# Mutating an antibody Fv against an anti-sigma factor antagonist

The target was an anti-sigma factor antagonist from Planctomycetota, or possibly one domain of it.

Target sequence: MQKRRVKMAGLKIRMKKLGDGAVLLVVSGYLDAHTFEEMEKVMERLFDANIYKIIVDMSQLSYISSAGAGVFISKVGQATENGGNIVFLRPSEPVMEVFDLLGLTQIFPIVYSEKEALAQFGLAP

Starting antibody Fv: VH: QITLKESGPTLVKPTQTLTLTCTFSGFSLSTYGVLVSWIRQPPGKALEWLASIFWSDLKVYNPSLKSRLTVTKDTSKNQVVLTMTNMDPVDTATYYCARRSLDEPFYWGQGTLVTVSS VL: DIQMTQSPSSLSTSVGDRVTITCRASQDIKFLLAWYQQKPGKAPKLLIYDATKLQSGVASRFSGSGSGTDFTFTISSLQPEDVATYFCQQYNLVSITFGQGTKLEIK

Here is the predicted structure of the unmutated complex.
């Protein structure tokens, strides 16, 4: 039984437009059951703007849970149906362990350089 | 209370297409994080996963069987449907549907035996 | 494709004995492993999930241990109603494979 409440950590998402219908999202903090809706809203805004080529830079992401990762499962269909995808850039080793546990490496491209990420969409650096 | 029930033919002939329906209650396949899977067990053999369908309508299939399988859902009827083409006697098995969430293990249906013979 | 190798394939022992069954995964699956009991004509019954966690309503004589690639299922004191086939399952959202099973009988 927990005897003390832990303060919830937040999620920060910064966006860099890359042109050609592509975007880089730089995510930091915690992506979990308490924060996944924030990511969901960002992705919905991108789709409303006809942006379907999404690079998620996870180099500053401290934590991801299965509930947090589920948002990408929710959105990948719409991205791919519209000629795009969701590409994960620089997940840490702990984040990769969650991805492996969930099997996400079989669904999503995972890359470790911006050059590789752009190549997923046929874009040059 | 979560329940799942498989229904469909108990006997099919070789080359025919099998269609099985999983009807469930106690959950919705529109709920974030929920998925339903089809799993079969030939008599006396190990369980074999066939396909899964997610709340987002993402579908994943066993690669060795993918060309023969289609899974769909009807959220308003609380149903998931599996179609398997070109049935063969080696496909004789008990077919189960099962539900899980991202964090929870499977809840299993009772299974339905499908026999493939002339 | 993750292969699960279960040992032994069958086991015959006495009421009250300690039973141990092992599963080995072909690659690191962390703790994503479940143990099931299955009796003839019945759906699998979940006993242990996440390698070590006892499912609600399951007798405490059942336990699981291990992580990574090597996992162990234990019945601390075999009861007559424990006659069944036991198998492991590795799982993630897109890859689900099962062990071949261990048929447990009483002498």
């Amino acid at each position: 039984m927990q005897k003390r409440r832990v303060k919830m950590a937040g999620l920060k998402i910064r966006m860099k437009k890359l042109g050609d219908g592509a975007v880089l999202l730089v995510v930091s903090g915690y992506l979990d059951a308490h924060t996944f809706e924030e990511m969901e809203k960002v992705m919905e805004r991108l789709f409303d703007a006809n942006i379907y080529k999404i690079i998620v830079d996870m180099s500053q992401l401290s934590y991801i849970s299965s509930a947090g990762a589920g948002v990408f499962i929710s959105k990948v269909g719409q991205a791919t149906e519209n000629g795009g995808n969701i590409v994960f850039l620089r997940p840490s080793e702990p984040v990769m362990e969650v991805f492996d546990l969930l099997g996400l490496t079989q669904i999503f491209p995972i890359v470790y350089s911006e050059k590789e990420a752009l190549a997923q969409f046929g874009l040059a650096p | 209370q979560i329940t799942l029930k498989e229904s469909g033919p108990t006997l099919v002939k070789p080359t025919q297409t099998l269609t099985l329906t999983c009807t469930f209650s106690g959950f919705s396949l529109s709920t974030y994080g929920v998925l339903v899977s089809w799993i079969r067990q030939p008599p006396g053999k190990a369980l074999e996963w066939l396909a899964s369908i997610f709340w987002s309508d993402l579908k994943v299939y066993n690669p060795s069987l993918k060309s023969r399988l289609t899974v769909t859902k009807d959220t308003s009827k609380n149903q998931v449907v599996l179609t398997m083409t070109n049935m063969d006697p080696v496909d004789t098995a008990t077919y189960y549907c099962a539900r899980r969430s991202l964090d929870e293990p499977f809840y299993w249906g009772q299974g339905t035996l499908v026999t493939v013979s002339s | 494709d993750i292969q699960m190798t279960q040992s032994p394939s069958s086991l015959s022992t006495s009421v009250g004995d300690r039973v141990t069954i092992t599963c080995r995964a072909s690659q690191d699956i962390k703790f994503l492993l479940a143990w099931y009991q299955q009796k003839p004509g019945k759906a699998p019954k979940l006993l242990i999930y996440d390698a070590t966690k006892l499912q609600s309503g399951v007798a405490s004589r059942f336990s699981g241990s291990g992580s990574g690639t090597d996992f162990t299922f234990t019945i601390s004191s075999l009861q007559p109603e424990d006659v069944a086939t036991y198998f492991c399952q590795q799982y993630n959202l897109v890859s689900i494979t099962f062990g071949q099973g261990t048929k447990l009988e009483i002498k």

The structures and binding effects described here, however plausible, were computed rather than measured. Antibody residues carry the prefix H: or L: for the heavy or light chain and are numbered sequentially along each chain. Target residues have no prefix.

## The site

The Fv sat on a mostly helical surface. H:Tyr32, in the heavy-chain loop CDR-H1, lay against Phe36, Ala67, Gly70 and Val71. CDR-H2 covered Gly70, Ile73 and Ser74, and CDR-H3 reached Ser66. In the light chain, CDR-L1 gathered around Leu101, while CDR-L3 met Leu102, the loop residue Gly103, Gln106 and Ile107.

Each candidate was built from and compared with the best design so far, called the reference. At first this was the starting Fv.

## Asparagine in place of H:Tyr32

With asparagine in place of H:Tyr32, the modelled interaction became much weaker. Besides packing against the target, the tyrosine had formed hydrogen bonds to the backbone of Ala67 and Val71. Asparagine can form such bonds too, but probably lacked the reach and broad surface of the ring. The candidate could not be placed reliably on the target and was dropped.

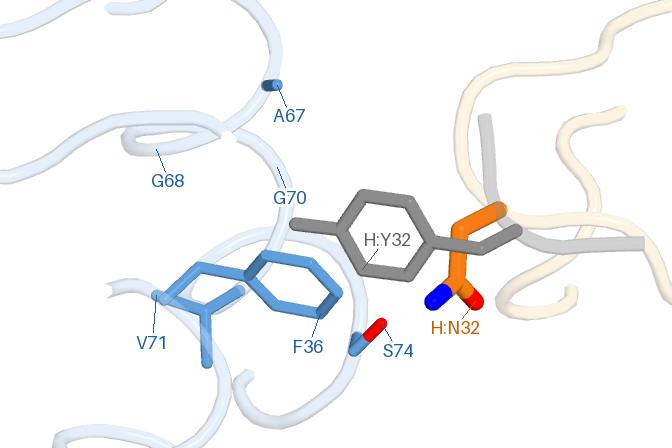
Asparagine (new, orange) in place of H:Tyr32 (old, gray), laid onto the earlier pose, with target residues including Phe36, Ala67 and Val71 in blue. Here and below, any dashes link polar atoms that lie close in one sampled model; the text goes by what most predictions agree on, which may be fewer bonds.

## Tryptophan in place of H:Tyr32

Tryptophan in place of H:Tyr32 also weakened the modelled interaction greatly. No dependable pose emerged, so its contacts were unknown. An aromatic ring alone was apparently not enough: tryptophan is wider than tyrosine and lacks its hydroxyl, so it may have fitted poorly beside the backbone of Ala67 and Val71. Tyrosine stayed.

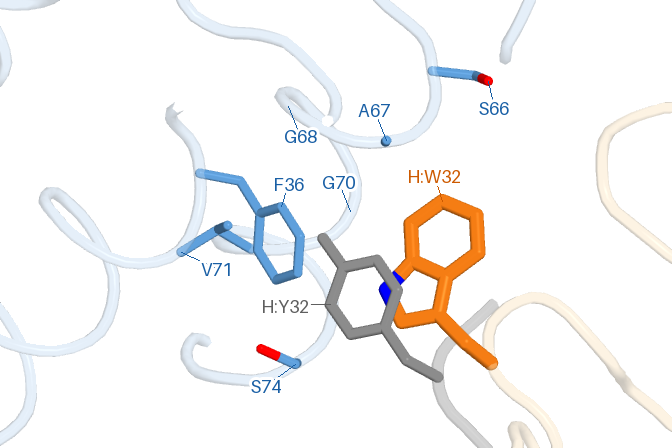
Tryptophan in place of H:Tyr32, with target Phe36, Ala67, Gly70 and Val71.

## Isoleucine in place of H:Phe54

Putting isoleucine in place of H:Phe54, in CDR-H2, made the predicted interaction far weaker. Phenylalanine had rested against Ile73, whereas the candidate's position on the target was uncertain. Both side chains are hydrophobic, which suggested that the length or flat face of the ring mattered. The reference was unchanged.

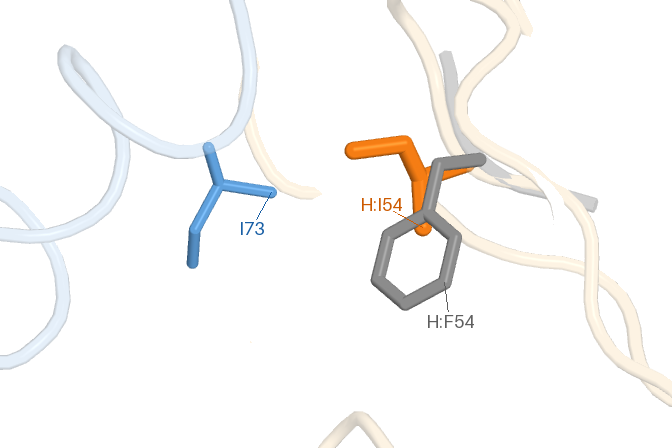
Isoleucine in place of H:Phe54, with target Ile73.

## Leucine in place of L:Val94

Leucine in place of L:Val94, in CDR-L3, gave a weaker modelled interaction. Valine had fitted against Gly103, Gln106 and Ile107, and leucine kept Gly103 and Ile107 but lost Gln106. Being longer and branched farther from the backbone, it probably sat less snugly where the target's loop met a helix. Valine was retained.

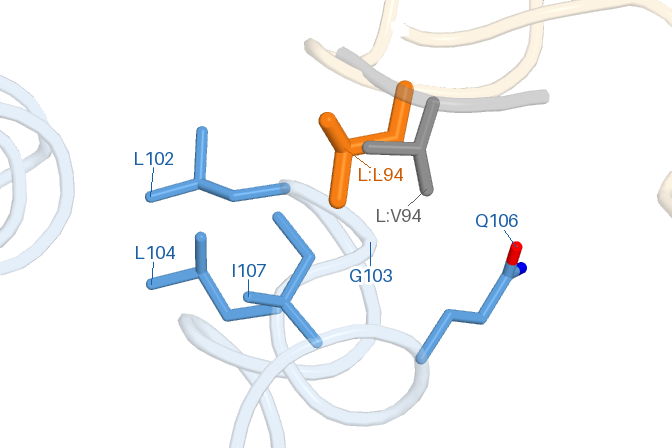
Leucine in place of L:Val94, with target Gly103, Gln106 and Ile107.

## Arginine in place of L:Lys30

Arginine in place of L:Lys30, in CDR-L1, left the modelled interaction about the same. Lysine had leaned on Leu101, while arginine only grazed Glu97, Val98 and Leu101. Both are long, flexible and positively charged, which may explain the tolerance. With no clear gain, the reference kept lysine.

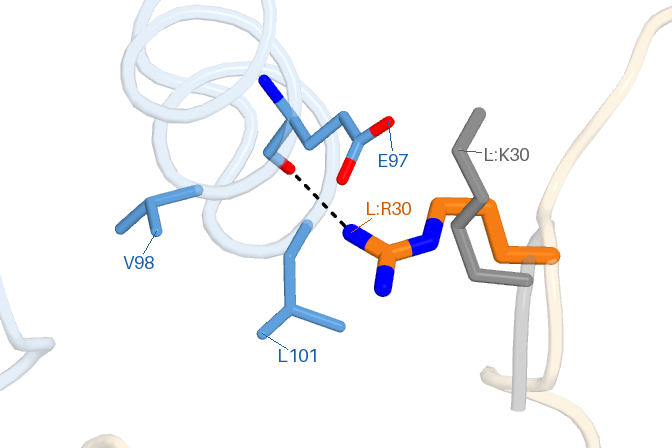
Arginine in place of L:Lys30, with target Glu97, Val98 and Leu101.

## Glycine in place of L:Phe31

With glycine in place of L:Phe31, the modelled interaction got stronger. This CDR-L1 phenylalanine had packed against Leu101, and glycine made no lasting contact, so the contacts did not explain the gain. The bulky ring may have carried a cost, perhaps by constraining its loop or its neighbours. This candidate became the reference.

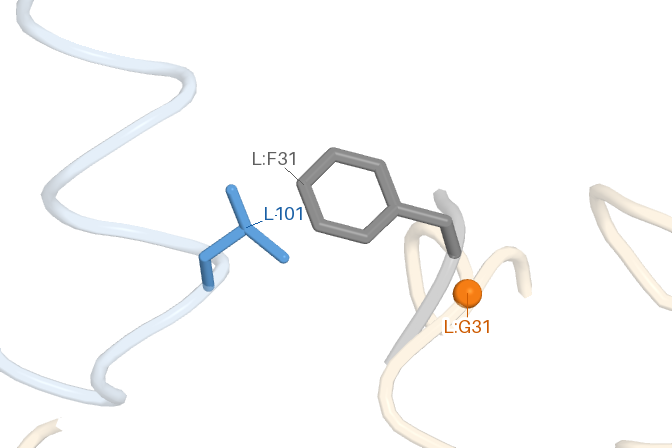
Glycine in place of L:Phe31, with target Leu101.

## Phenylalanine in place of L:Leu93

The candidate with phenylalanine in place of L:Leu93 had a far weaker predicted interaction. Leucine, in CDR-L3, had engaged Leu102 through both packing and a hydrogen bond between their backbones. Such a bond needs close, well-aligned chains, and a larger, rigid ring might have disturbed that alignment. No trustworthy pose was available to check this, and leucine stayed.

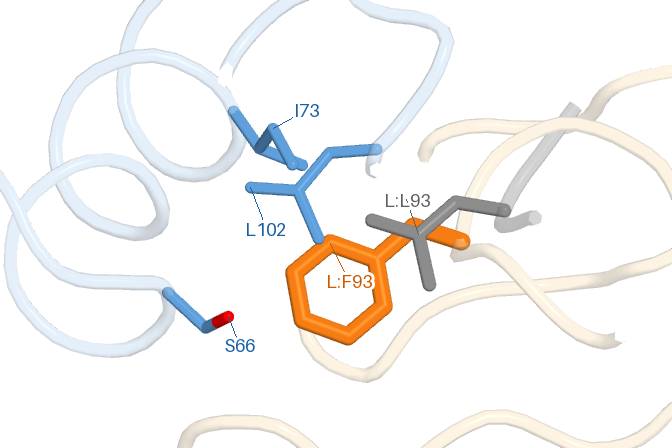
Phenylalanine in place of L:Leu93, with target Ser66, Ile73 and Leu102.

## Histidine in place of L:Asn92

Histidine in place of L:Asn92 sharply weakened the modelled interaction. Asparagine, also in CDR-L3, had nestled against Leu102 and Gly103, but histidine's contacts could not be established. A target glycine allows a close approach, which may have left too little room for a ring. The mutation was discarded.

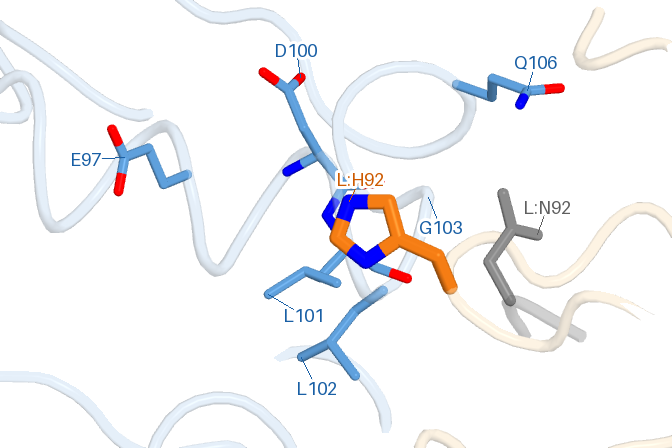
Histidine in place of L:Asn92, laid onto the earlier pose, with target Leu101, Leu102 and Gly103.

## Arginine in place of H:Tyr32 and glutamine in place of L:Leu32

Arginine in place of H:Tyr32, combined with glutamine in place of L:Leu32, made the modelled interaction much weaker. The pair put a charge where tyrosine had met the nonpolar patch around Phe36, and a polar amide where leucine had met Leu101. Either could have been costly, since burying polar groups means stripping away their water. The pose was unresolved and the effects could not be separated. Neither mutation was kept.

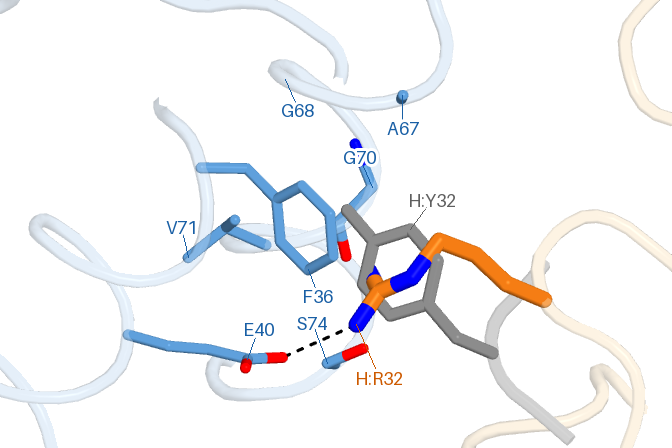
Arginine in place of H:Tyr32, with target Phe36, Glu40, Ala67 and Val71.

## Phenylalanine in place of L:Asn92

With phenylalanine in place of L:Asn92, the predicted interaction was far weaker. The candidate had no reliable pose to compare with asparagine's fit against Leu102 and Gly103. A polar ring and a nonpolar ring had now fared alike, suggesting a need for asparagine's small size or its amide. The reference stood.

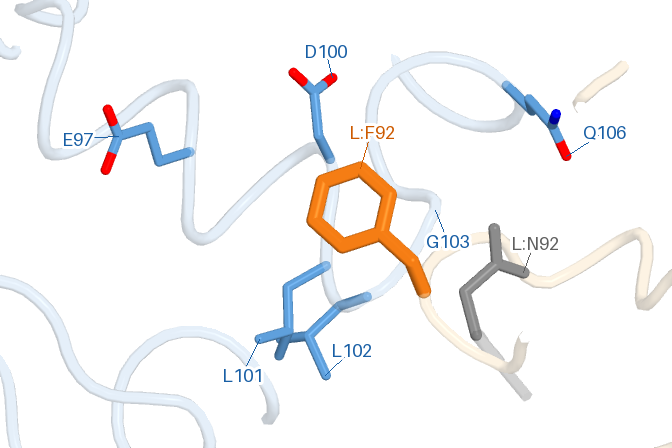
Phenylalanine in place of L:Asn92, with target Leu101, Leu102 and Gly103.

## Isoleucine in place of L:Val94

Introducing isoleucine in place of L:Val94 weakened the modelled interaction. Like valine, it touched Gly103, Gln106 and Ile107, so no lost contact accounted for the result. Isoleucine shares valine's branching but has an extra carbon, and, as with leucine, that bulk may have been hard to accommodate. Valine stayed.

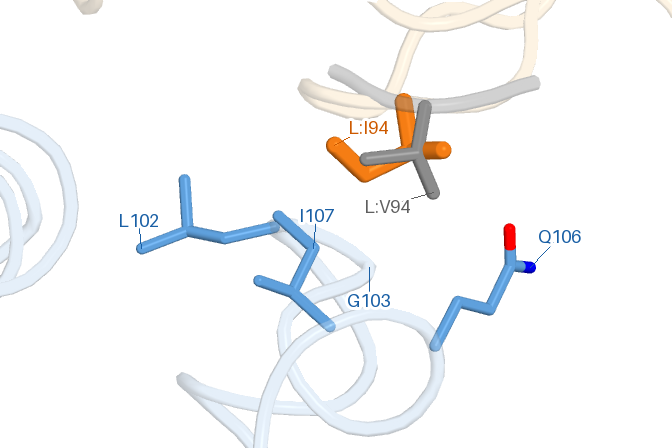
Isoleucine in place of L:Val94, with target Gly103, Gln106 and Ile107.

## Glutamine in place of L:Val94

Glutamine in place of L:Val94 produced a much weaker modelled interaction. Valine's close fit gave way to an uncertain pose. A longer, polar side chain was plausibly a poor match for a tight spot beside the hydrophobic Ile107, and the candidate was set aside.

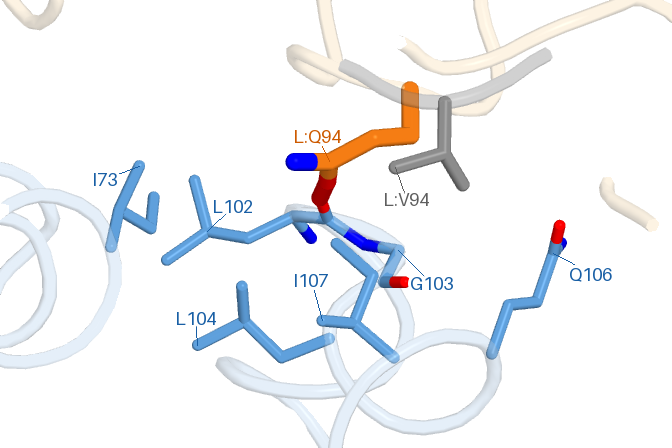
Glutamine in place of L:Val94, with target Gly103, Gln106 and Ile107.

## Isoleucine in place of H:Tyr32 and proline in place of H:Phe54

When isoleucine in place of H:Tyr32 was paired with proline in place of H:Phe54, the modelled interaction got far weaker. Gone were the rings that had met the Phe36 patch and Ile73, along with tyrosine's hydroxyl. Proline also restricts the backbone and could have reshaped CDR-H2. With simultaneous changes and no credible pose, the loss could not be assigned to either, and both were dropped.

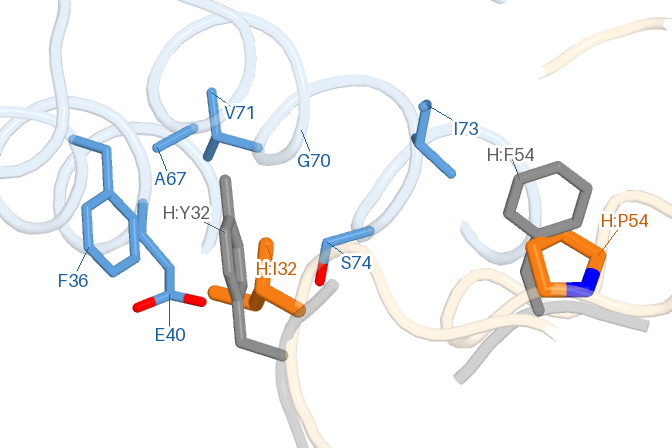
Isoleucine in place of H:Tyr32 and proline in place of H:Phe54, laid onto the earlier pose, with target Phe36, Val71 and Ile73.

## Phenylalanine in place of H:Leu58 and arginine in place of L:Ile29

Together, phenylalanine in place of H:Leu58 and arginine in place of L:Ile29 strengthened the modelled interaction. In CDR-H2, leucine had only skimmed Ile73, Val76 and Ile107, and the larger phenylalanine settled against this hydrophobic patch. In CDR-L1, isoleucine had brushed Leu101, while arginine lightly touched both Leu101 and the oppositely charged Asp100. Meanwhile, H:Ser56 lost its hydrogen bond to the backbone of Ile73.

Fuller packing, charge attraction or both may have outweighed that loss, but neither mutation was tried alone. Both entered the reference.

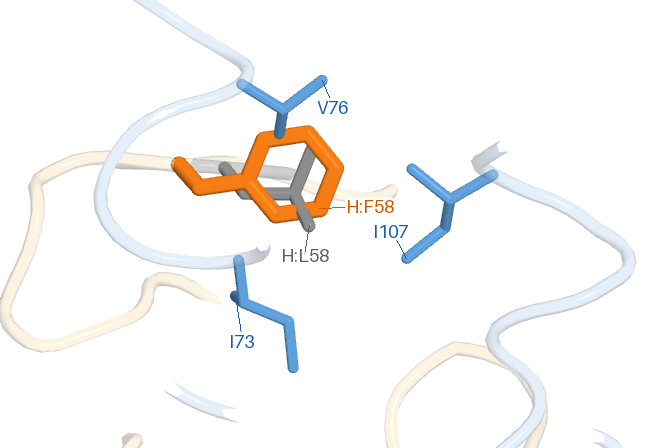
Phenylalanine in place of H:Leu58, with target Ile73, Val76 and Ile107.

## Glycine in place of H:Ser101

Glycine in place of H:Ser101, in CDR-H3, made the predicted interaction stronger. Neither residue touched the target consistently, so direct contacts offered no explanation. Glycine permits unusual backbone angles and might have helped the loop present H:Leu102 and H:Asp103 to the target's Ser66. The mutation was carried forward.

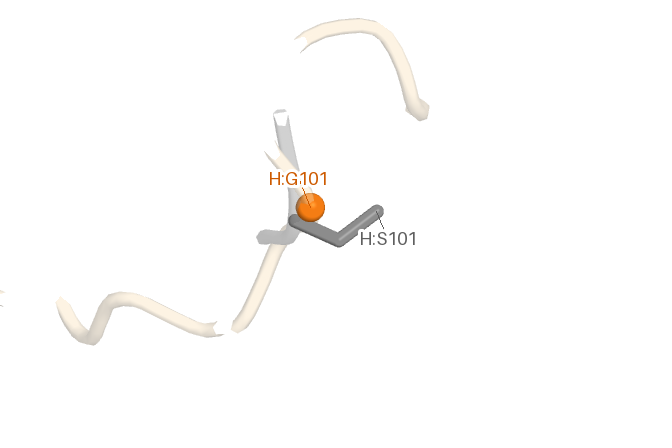
Glycine in place of H:Ser101, with no target residue near enough to be drawn.

## Isoleucine in place of L:Gly31

With isoleucine in place of L:Gly31, the modelled interaction grew stronger. Where glycine had made no stable contact, isoleucine just reached Leu101. Elsewhere, L:Arg29 gained a hydrogen bond to Thr105, and L:Asn92 recovered packing against Leu102 and Gly103 that had lapsed in the reference. The benefit may therefore have been indirect, with isoleucine steadying the light-chain loops without the bulk of the original phenylalanine. This candidate became the reference.

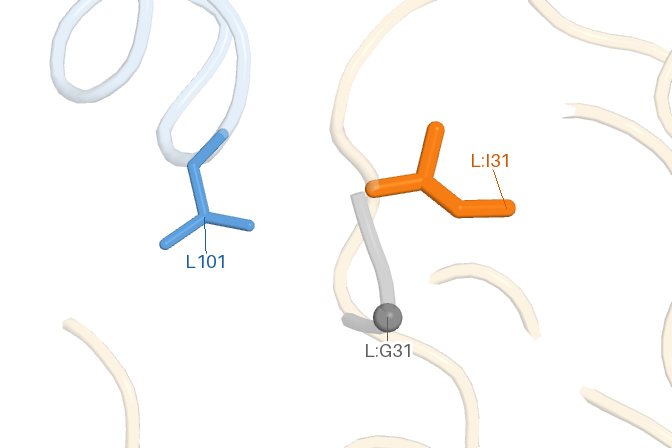
Isoleucine in place of L:Gly31, with the earlier binder laid onto the new pose beside target Leu101.

## Tyrosine in place of L:Val94

Tyrosine in place of L:Val94 left the modelled interaction far weaker. Of valine's partners, tyrosine kept only Ile107. L:Asn92 also shifted from Leu102 and Gly103 to Leu101, and L:Leu93 lost its backbone hydrogen bond with Leu102. The large ring appeared to have displaced this stretch of CDR-L3, and it was not kept.

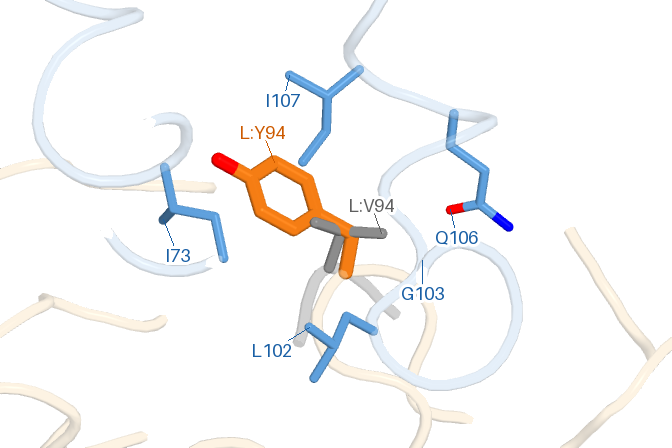
Tyrosine in place of L:Val94, with target Leu102, Gly103, Gln106 and Ile107.

## The resulting design

The best design overall was: VH: QITLKESGPTLVKPTQTLTLTCTFSGFSLSTYGVLVSWIRQPPGKALEWLASIFWSDFKVYNPSLKSRLTVTKDTSKNQVVLTMTNMDPVDTATYYCARRGLDEPFYWGQGTLVTVSS VL: DIQMTQSPSSLSTSVGDRVTITCRASQDRKILLAWYQQKPGKAPKLLIYDATKLQSGVASRFSGSGSGTDFTFTISSLQPEDVATYFCQQYNLVSITFGQGTKLEIK

It carried phenylalanine in place of H:Leu58, glycine in place of H:Ser101, arginine in place of L:Ile29 and isoleucine in place of L:Phe31. Its modelled interaction was far stronger than that of the starting Fv, and its interface was predicted with confidence. In this complex, L:Arg29 formed a salt bridge with Asp100 as well as the hydrogen bond to Thr105.

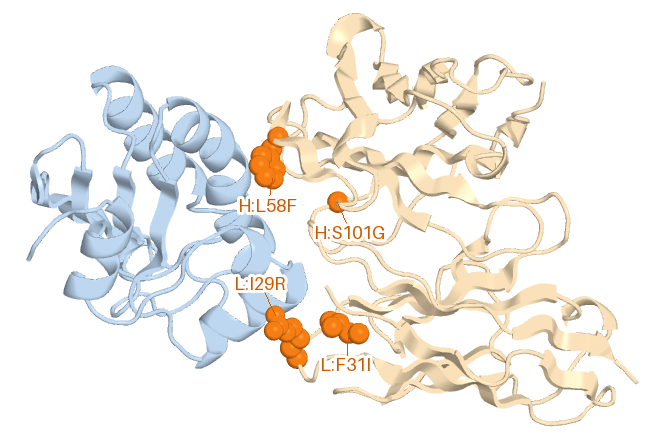
The whole final complex, with the target in pale blue, the Fv in pale orange and the side chains that differ from the start as orange spheres.

## What this target wants from a binder

On the heavy chain, the predictions favored aromatic side chains against the target's helices. Tyrosine at H:32 combined packing around Phe36 with hydrogen bonds to the target backbone, and phenylalanine at H:54 covered Ile73. Phenylalanine at H:58 extended that coverage to Val76 and Ile107, though it was assessed only together with arginine at L:29, near Asp100 and Thr105.

On the light chain, they favored a close-fitting CDR-L3 along Leu102 to Ile107: asparagine at L:92, leucine at L:93 with its backbone hydrogen bond intact, and a small, nonpolar valine at L:94. Positions with little direct contact also mattered, with glycine preferred at H:101 and isoleucine at L:31, while L:30 accepted lysine or arginine.

The predictions argued against replacing H:Tyr32 or H:Phe54, keeping phenylalanine at L:31, putting rings at L:92 or L:93, and enlarging L:Val94 by even one carbon.